# Nanobody swaps against a DUF2087 protein

A glutamate stands on a helix of the target, with another glutamate one turn before it and an arginine one turn after. This charged stretch and the surrounding helices and loops form the site examined here. The target is a DUF2087 domain-containing protein from Eubacteriales, possibly just one domain of it, and the binder is a 116-residue nanobody (VHH).

Target sequence: MDDREKLQRYLTEDGLLKQYPSKKPLRMLALARIAEHFEMGRKYTEKEVNEIIRGSQTFSDHELIRRELFTYGFLGRLRDGSSYWREKKGVE

Starting nanobody: EVQLVESGGGLVQAGGSLRLFCAASGFTVSDYWVAWLRQAPGKRREWVALIAESGSTFYADSVKDRFTISRDNAKNTVSLQMNSLKPEDTAIYFCARRSDKEPTLWGQGTQVTVSS

The two are predicted to dock like this:
């Protein structure tokens, strides 16, 4: 069973992340799926990023997910957190 | 009772436009995230567009610049304007009330068929 099939157990029927996986390969796939909700070339405030994350998952830890998206290179941001953008990671 | 009802579906030729409506009753649409999703025959439901409580809008890459989600708080509705339609857009379209504290509430769906 490949990792994309394993990820399905962490998603609702409509593709929302319902649990953050413990194993790194699955976490990367989960983060990539959440990152797909961000438009390339668009700038976001931290509030907008939190809104997208809250709409992409059913568990109550959008601050963790925001940190993980930045840490693993799915999002970039200014040092003060005033602007976020989608990076090319997971996009060809 | 709490429900969502979709309308506005139909048959349209490729390159055409269609506007879908999602009427909410029993709750205020501006208190929730409201999304449009679609399900083509033999496929899983996929996310299309989202309007957050704040009014911020977000789109799947496949529909960006062609579809526009909007909200009318006075009518308690959310709509999806679909332009430049393609045969690949053929699906049942659902509106959904999303929340990180409550289960997703689904409408029954409205069929959109785009002829080539």
């Amino acid at each position: 069973m490949d990792d994309r099939e394993k990820l399905q157990r962490y998603l609702t029927e409509d593709g929302l992340l319902k649990q953050y996986p413990s194993k790194k390969p699955l976490r990367m796939l989960a983060l990539a799926r959440i990152a797909e909700h961000f438009e390339m070339g668009r700038k976001y405030t931290e509030k907008e990023v939190n809104e997208i994350i809250r709409g992409s998952q059913t568990f109550s830890d959008h601050e963790l997910i925001r940190r993980e998206l930045f840490t693993y290179g799915f999002l970039g941001r200014l040092r003060d957190g005033s602007s976020y953008w989608r990076e090319k990671k997971g996009v060809e | 009772e709490v429900q969502l009802v979709e309308s506005g579906g139909g048959l349209v030729q490729a390159g055409g436009s269609l506007r879908l409506f999602c009427a909410a009753s029993g709750f205020t649409v501006s208190d929730y995230w409201v999304a449009w999703l679609r399900q083509a025959p033999g496929k899983r439901r996929e996310w299309v567009a989202l309007i957050a409580e704040s009014g911020s809008t977000f789109y799947a890459d496949s529909v960006k610049d062609r579809f526009t989600i909007s909200r009318d708080n006075a009518k308690n509705t959310v709509s999806l304007q679909m332009n430049s339609l393609k045969p690949e857009d053929t699906a049942i379209y659902f509106c959904a009330r999303r929340s990180d504290k409550e289960p997703t509430l689904w409408g029954q769906g409205t069929q959109v068929t785009v002829s080539s």

Nothing here is measured: the structures are predicted, and each effect comes from comparing how a model rates the interfaces. Each mutant is built on and compared with the parent sequence, the best design up to that point. Residues are numbered sequentially along each chain, not by an antibody scheme. Swaps are always in the binder.

## Mutant 1: Trp33Leu

Trp33Leu, in CDR1, makes the nanobody far more likely to bind, by the model. The starting design cannot be placed reliably on the target, whereas this mutant docks with Leu33 against target Arg54. Leucine can lie along the aliphatic part of an arginine, perhaps in a space too tight for tryptophan. The mutant becomes the parent sequence.

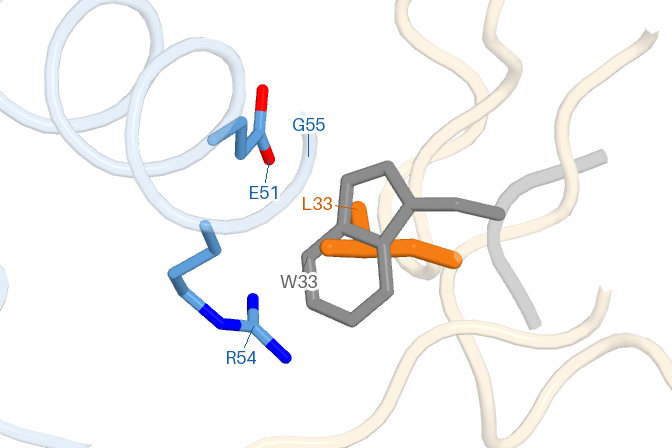
Trp33Leu near target Glu51, Arg54 and Gly55, with the old side chain gray, the new one orange and target residues blue. Here and below, any dashes link polar atoms that lie close in one sampled model; only those that persist from model to model count as bonds in the text.

## Mutant 2: Ser56Arg

With Ser56Arg in CDR2, the model finds binding less likely. The serine only grazes target Glu48 and Glu51. Arginine forms a salt bridge with Glu51 and leans on Glu48, but it also presses against target Lys47. That meeting of positive charges may cost more than the bridge gains, and the serine stays for now.

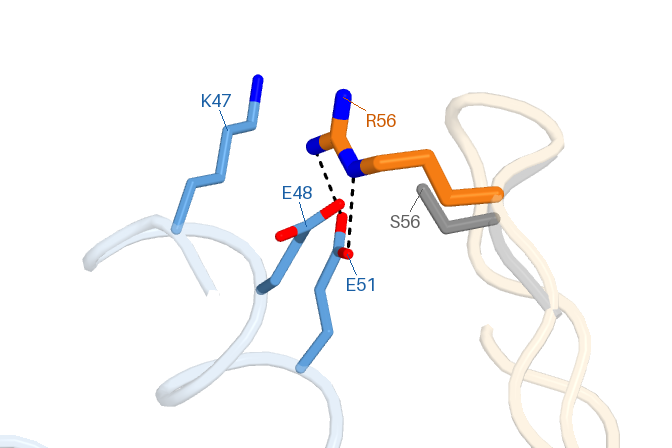
Ser56Arg with target Lys47, Glu48 and Glu51.

## Mutant 3: Ala52Arg

Ala52Arg, also in CDR2, leaves the design far less likely to bind in the model. The alanine sits against target Glu51, and with arginine there is no dependable placement of the binder. Although the charges are complementary, a spot filled by a methyl group probably lacks room for so long a side chain. The swap is dropped.

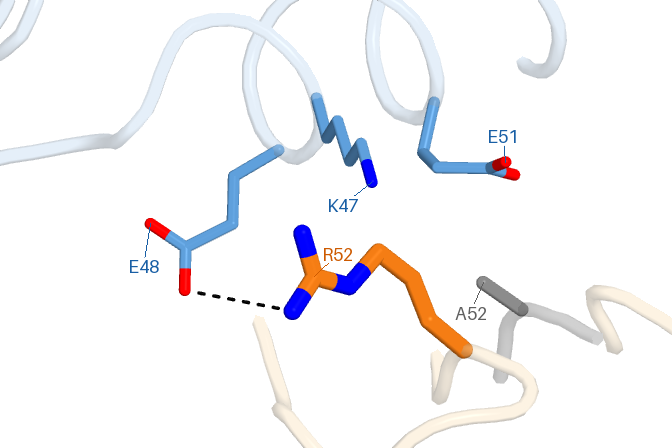
Ala52Arg with target Lys47, Glu48 and Glu51.

## Mutant 4: Phe58Tyr/Asp100Lys/Glu102Arg

Phe58Tyr/Asp100Lys/Glu102Arg lowers the predicted likelihood of binding. In CDR2, Tyr58 keeps the phenylalanine's contacts with target Arg42, Tyr44, Glu48, Glu51 and Ile52 and adds a hydrogen bond to Glu51. In CDR3, Lys100 gives up the aspartate's salt bridge with target Arg54 and rests on target Ser60, while neither residue at 102 makes a lasting contact. The lost bridge is a plausible cost, but this mutant cannot separate the swaps. None is kept.

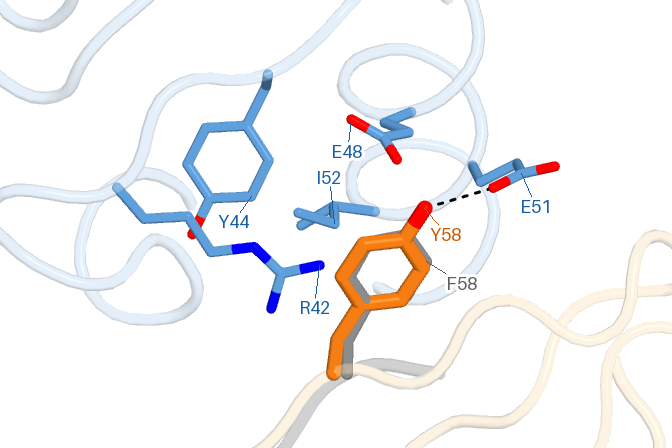
Phe58Tyr among target Arg42, Tyr44, Glu48, Glu51 and Ile52.

## Mutant 5: Leu33Asp/Ala52Ser/Asp100Glu

The Leu33Asp/Ala52Ser/Asp100Glu mutant is much less likely to bind, by the model, and has no reliable docking. In the parent sequence, Leu33 and Asp100 both meet target Arg54, and Ala52 meets target Glu51. Making the two nonpolar side chains polar may spoil their close fit, although the longer acid at 100 could also contribute. All three swaps are discarded.

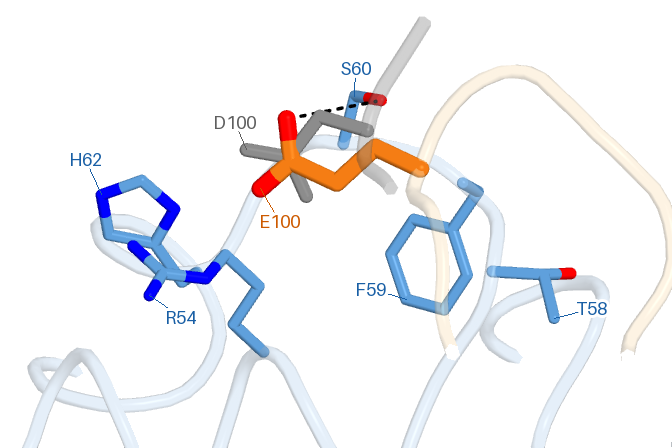
Asp100Glu with target Arg54, Thr58, Phe59, Ser60 and His62.

## Mutant 6: Ser56Asn

Ser56Asn makes binding more likely in the model. Where serine only brushes target Glu48 and Glu51, asparagine hydrogen bonds to Glu51, and an unfavorable approach of binder Glu53 to that same glutamate disappears. The amide appears to supply a donor of suitable reach without bringing a positive charge to target Lys47. Asn56 joins the parent sequence.

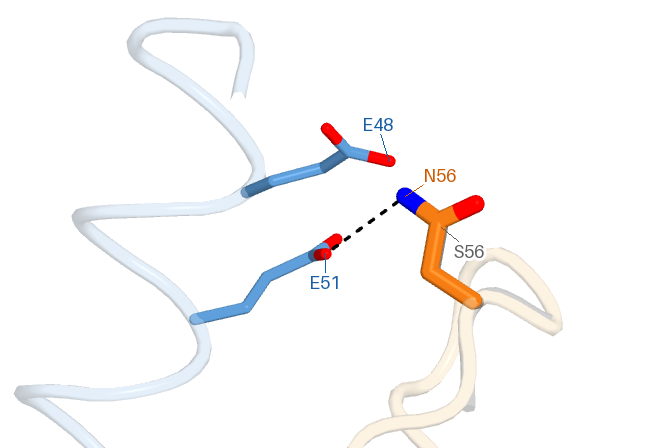
Ser56Asn with target Glu48 and Glu51.

## Mutant 7: Tyr59Asn/Arg98Met/Pro103Tyr

Tyr59Asn/Arg98Met/Pro103Tyr is far more likely to bind, according to the model. Position 59 skims target His37 and Glu39 both before and after. In CDR3, Arg98 lies against target Leu16, whereas Met98 settles on target Arg54 and Gly55. Tyr103 takes over Leu16 and hydrogen bonds to the Gly55 backbone, where the proline has no consistent contact.

Binder framework residue Arg44 also gains contact with target Leu11, Thr12 and Glu13. The price is the salt bridge from binder Asp100 to target Arg54 and a hydrogen bond from binder Trp106 to target Asp14. Better nonpolar packing by CDR3 may explain the gain, but no single swap can be credited. All three carry forward.

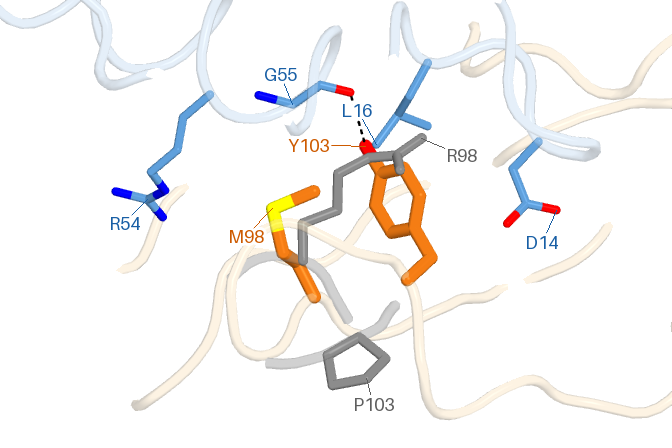
Arg98Met and Pro103Tyr with target Asp14, Leu16, Arg54 and Gly55.

## Mutant 8: Leu50Val/Asn56Leu/Thr57Val

After Leu50Val/Asn56Leu/Thr57Val, the modelled chance of binding falls sharply. Val50 loses the leucine's faint contact with target Glu51 and Gly55. Leu56 trades the hydrogen bond to Glu51 for packing against target Tyr44, Glu48 and Ile52, and Val57 lacks the threonine's backbone hydrogen bond to target Arg42. Binder Leu33 also leaves target Arg54, and binder Glu53 nears Glu51 again. The added nonpolar contact seems a poor substitute for hydrogen bonds that position CDR2, and the parent sequence stands.

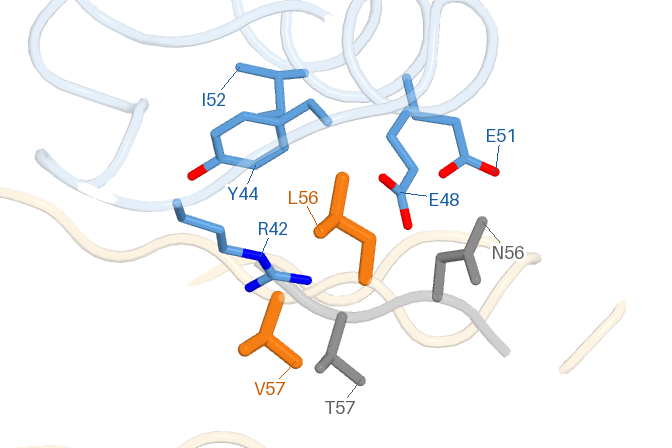
Asn56Leu and Thr57Val with target Arg42, Tyr44, Glu48, Glu51 and Ile52.

## Mutant 9: Phe58Lys

Phe58Lys gives a nanobody that the model rates far less likely to bind. The phenylalanine nestles among target Arg42, Tyr44, Glu48, Glu51 and Ile52, and with lysine the predicted complex becomes uncertain. Despite the nearby glutamates, this patch seems to need a broad ring more than a flexible, charged chain. Phe58 is retained.

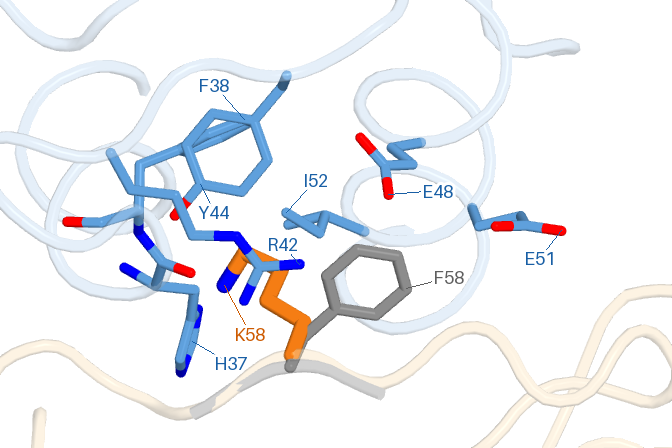
Phe58Lys, laid onto the earlier design's pose, with target His37, Phe38, Arg42, Tyr44, Glu48, Glu51 and Ile52.

## Mutant 10: Asn56Ile/Asn59Arg/Lys101Ser

For Asn56Ile/Asn59Arg/Lys101Ser, predicted binding is much less likely, and no trustworthy placement emerges. Isoleucine cannot make the side-chain hydrogen bond of Asn56 to target Glu51. Serine shortens a lysine that rests on target Thr58, and arginine adds bulk where Asn59 just reaches target His37 and Glu39. Any of these could matter, and the set is rejected.

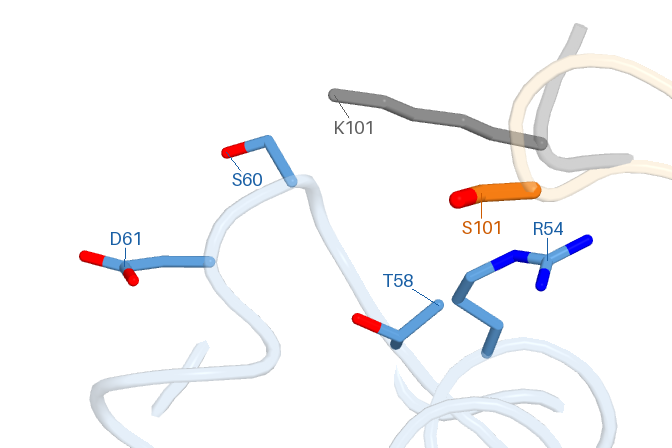
Lys101Ser with target Arg54, Thr58, Ser60 and Asp61.

## Mutant 11: Tyr103Ile

Tyr103Ile is less likely to bind, by the model. Isoleucine still covers target Leu16 and touches target Asp14, but it has no hydroxyl for the target's Gly55 backbone. Binder Trp47 also loses its hydrogen bonds to target His37 and Ser56, although binder Asp100 regains its bridge to target Arg54. Tyrosine's combination of packing and hydrogen bonding probably helps seat the neighboring framework, and it stays.

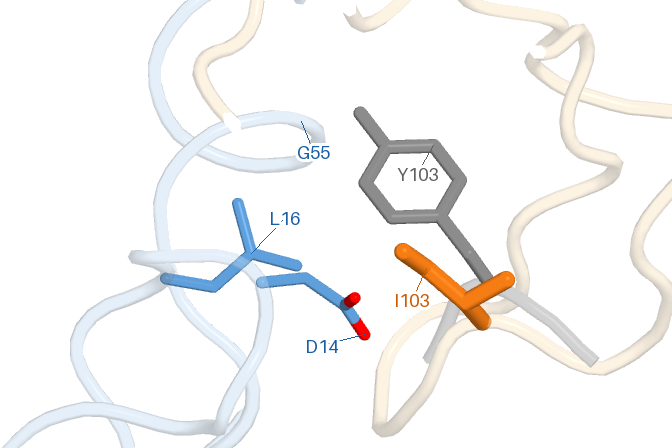
Tyr103Ile with target Asp14, Leu16 and Gly55.

## Mutant 12: Glu53Asp

Shortening a CDR2 acid with Glu53Asp reduces the model's likelihood of binding. Both residues form a salt bridge with target Arg54, but the aspartate also lies close to target Glu51. The longer glutamate apparently reaches the arginine while keeping its charge away from the target's acid. Glu53 remains.

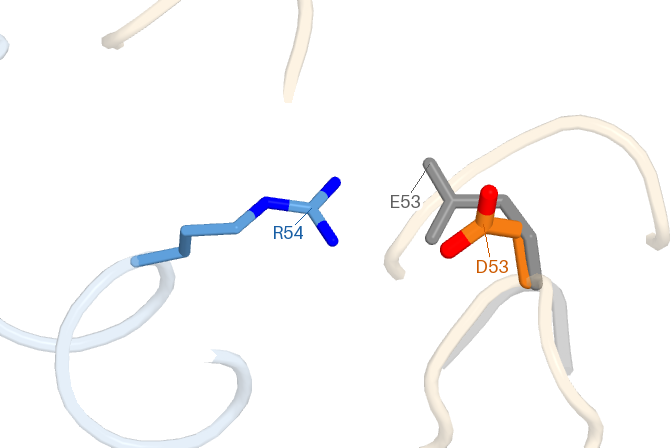
Glu53Asp with target Arg54.

## Mutant 13: Ala52Gly/Phe58Met/Met98Gly

The model puts Ala52Gly/Phe58Met/Met98Gly far below the parent sequence in likelihood of binding, and cannot dock it with confidence. The glycines remove the side chains that meet target Glu51 (from 52) and target Arg54 and Gly55 (from 98). Methionine replaces the ring beside target Tyr44 and Ile52. Lost packing and floppier loops are reasonable explanations, though each swap's share is unknown. None is adopted.

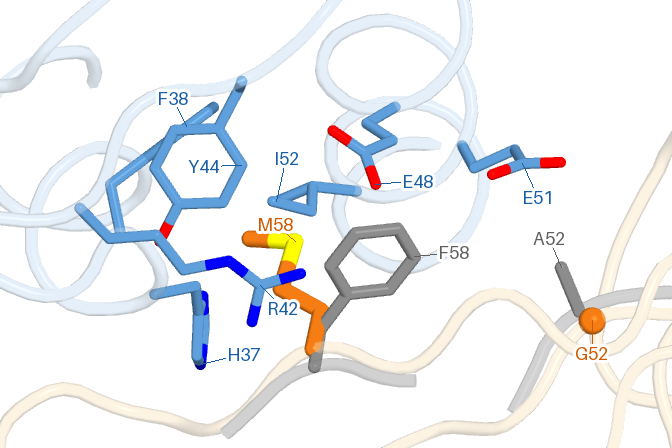
Phe58Met and Ala52Gly, laid onto the earlier design's pose, with target His37, Phe38, Arg42, Tyr44, Glu48, Glu51 and Ile52.

## Mutant 14: Ser54Glu

With Ser54Glu in CDR2, the binder is far less likely to bind in the model. The serine hydrogen bonds to target Glu51, whereas glutamate forms a salt bridge with target Lys47 instead. The backbone hydrogen bond from binder Trp47 to target His37 also goes. A small donor seems more valuable here than an ion pair, especially one that adds an acid to an already acidic area. The serine is kept.

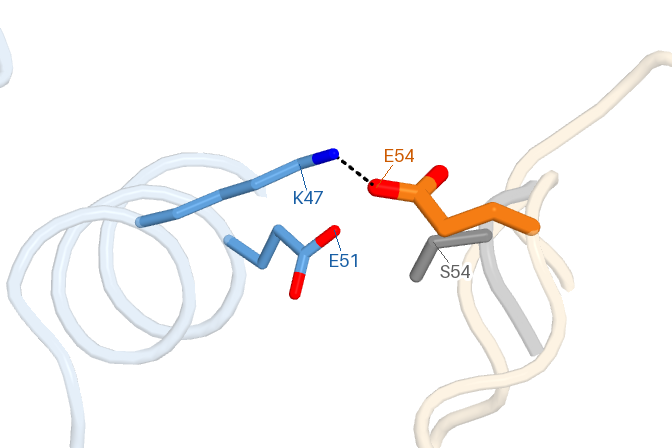
Ser54Glu with target Lys47 and Glu51.

## Mutant 15: Asn56Gly/Asn59Tyr/Tyr103Arg

Asn56Gly/Asn59Tyr/Tyr103Arg brings a large drop in the predicted likelihood of binding. None of the new residues holds a stable contact, so the hydrogen bond from 56 to target Glu51 and the hold of 103 on target Leu16 and Gly55 both vanish. Binder Arg44 leaves target Leu11, Thr12 and Glu13, while binder Lys64 gains a salt bridge with target Glu39. The nanobody appears to shift when anchors in both loops go. The parent sequence is unchanged.

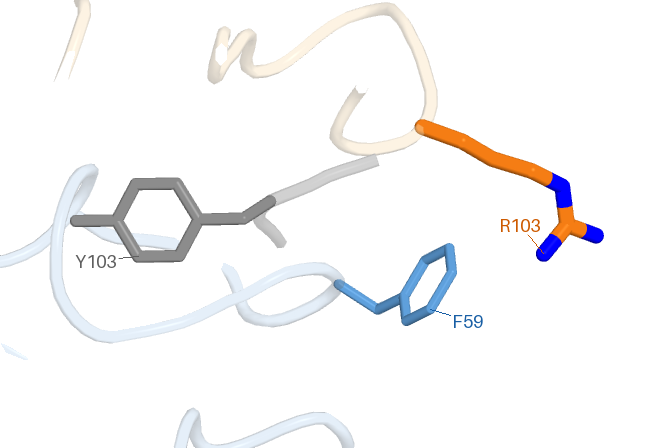
Tyr103Arg with target Phe59, the old binder laid onto the new pose.

## Mutant 16: Glu53Ser

Glu53Ser makes binding far less likely, by the model. Serine cannot replace the glutamate's salt bridge with target Arg54, and the binder no longer has a well-defined position. Alongside the milder loss with aspartate, this suggests that the charge matters most and the length refines the fit. The swap is not kept.

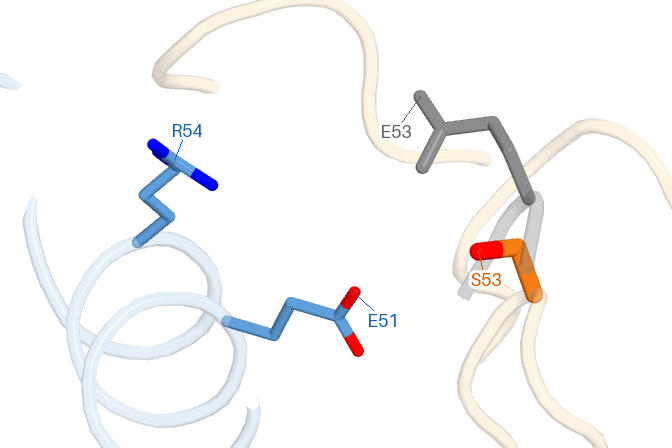
Glu53Ser with target Glu51 and Arg54.

## Mutant 17: Phe58Tyr

On its own, Phe58Tyr leaves the design about as likely to bind as before, in the model. The ring keeps its contacts with target Arg42, Tyr44, Glu48, Glu51 and Ile52, and the added hydrogen bond to Glu51 brings no clear benefit. This suggests that the CDR3 swaps cause the loss in mutant 4, although that has a different parent sequence. Phe58 stays.

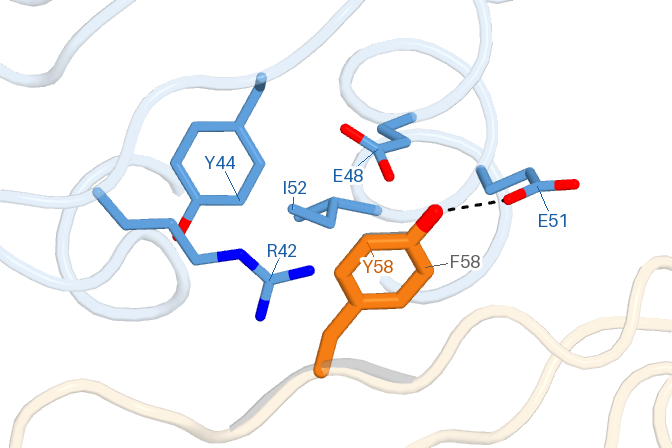
Phe58Tyr among target Arg42, Tyr44, Glu48, Glu51 and Ile52.

## Mutant 18: Ala52Arg

Ala52Arg, now in the current parent sequence, is far less likely to bind, by the model. As in mutant 3, replacing the alanine against target Glu51 leaves no credible docking. The gains elsewhere do not rescue it, which fits a local lack of space. Alanine is retained.

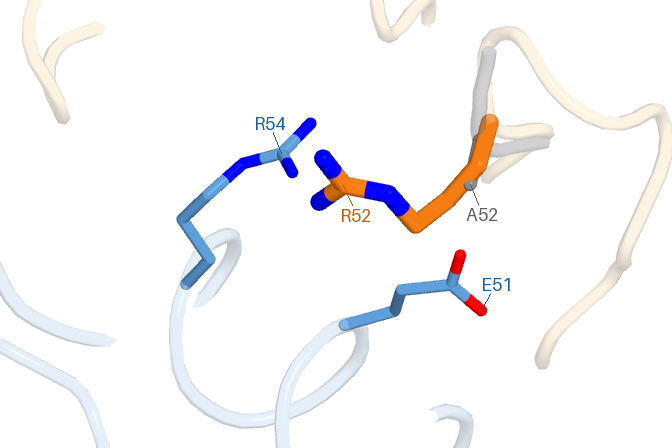
Ala52Arg, laid onto the earlier design's pose, with target Glu51 and Arg54.

## The resulting design

The best design is mutant 7, which differs from the start by Trp33Leu/Ser56Asn/Tyr59Asn/Arg98Met/Pro103Tyr. The model is confident of its interface and rates it far more likely to bind than the starting nanobody.

Final sequence: EVQLVESGGGLVQAGGSLRLFCAASGFTVSDYLVAWLRQAPGKRREWVALIAESGNTFNADSVKDRFTISRDNAKNTVSLQMNSLKPEDTAIYFCARMSDKEYTLWGQGTQVTVSS

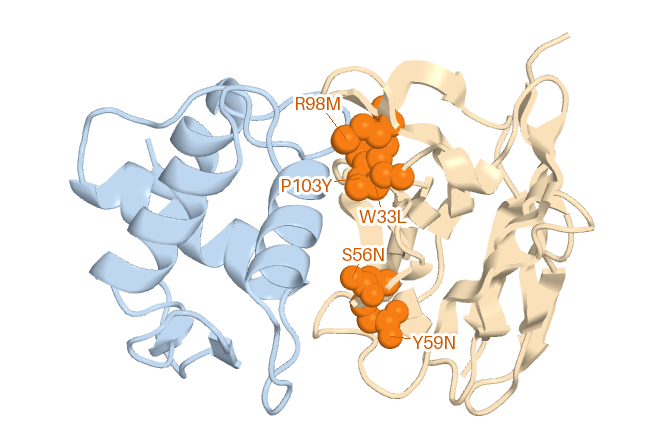
The whole final complex, with the target pale blue, the binder pale orange and side chains that differ from the start as orange spheres.

## What the target wants from a binder

The predictions favor a close fit around target Glu51 and Arg54. Glu51 takes neutral hydrogen-bond donors, binder Ser54 and Asn56, with a small alanine at 52 against it. Arg54 takes a full-length acid, binder Glu53, and nonpolar packing from Leu33 and Met98, though the methionine is never tested alone.

Aromatic residues are favored on either side. Binder position 58 accepts phenylalanine or tyrosine against target Tyr44 and Ile52, while tyrosine at 103 both covers target Leu16 and bonds to the target's Gly55 backbone. The framework extends the modelled interface, though these positions are not varied: binder Arg45, Glu46 and Asp61 form salt bridges with target Asp14, Arg33 and Arg86 respectively, and binder Trp47 lies against target His37 and Ile52.

The predictions disfavor tryptophan at binder position 33, arginine at 52 or 56, glutamate at 54, lysine at 58, and a shorter or uncharged residue at 53. Adding an opposite charge is not enough on this surface: in the model, the new salt bridges from binder positions 54 and 56 both come with a lower likelihood of binding.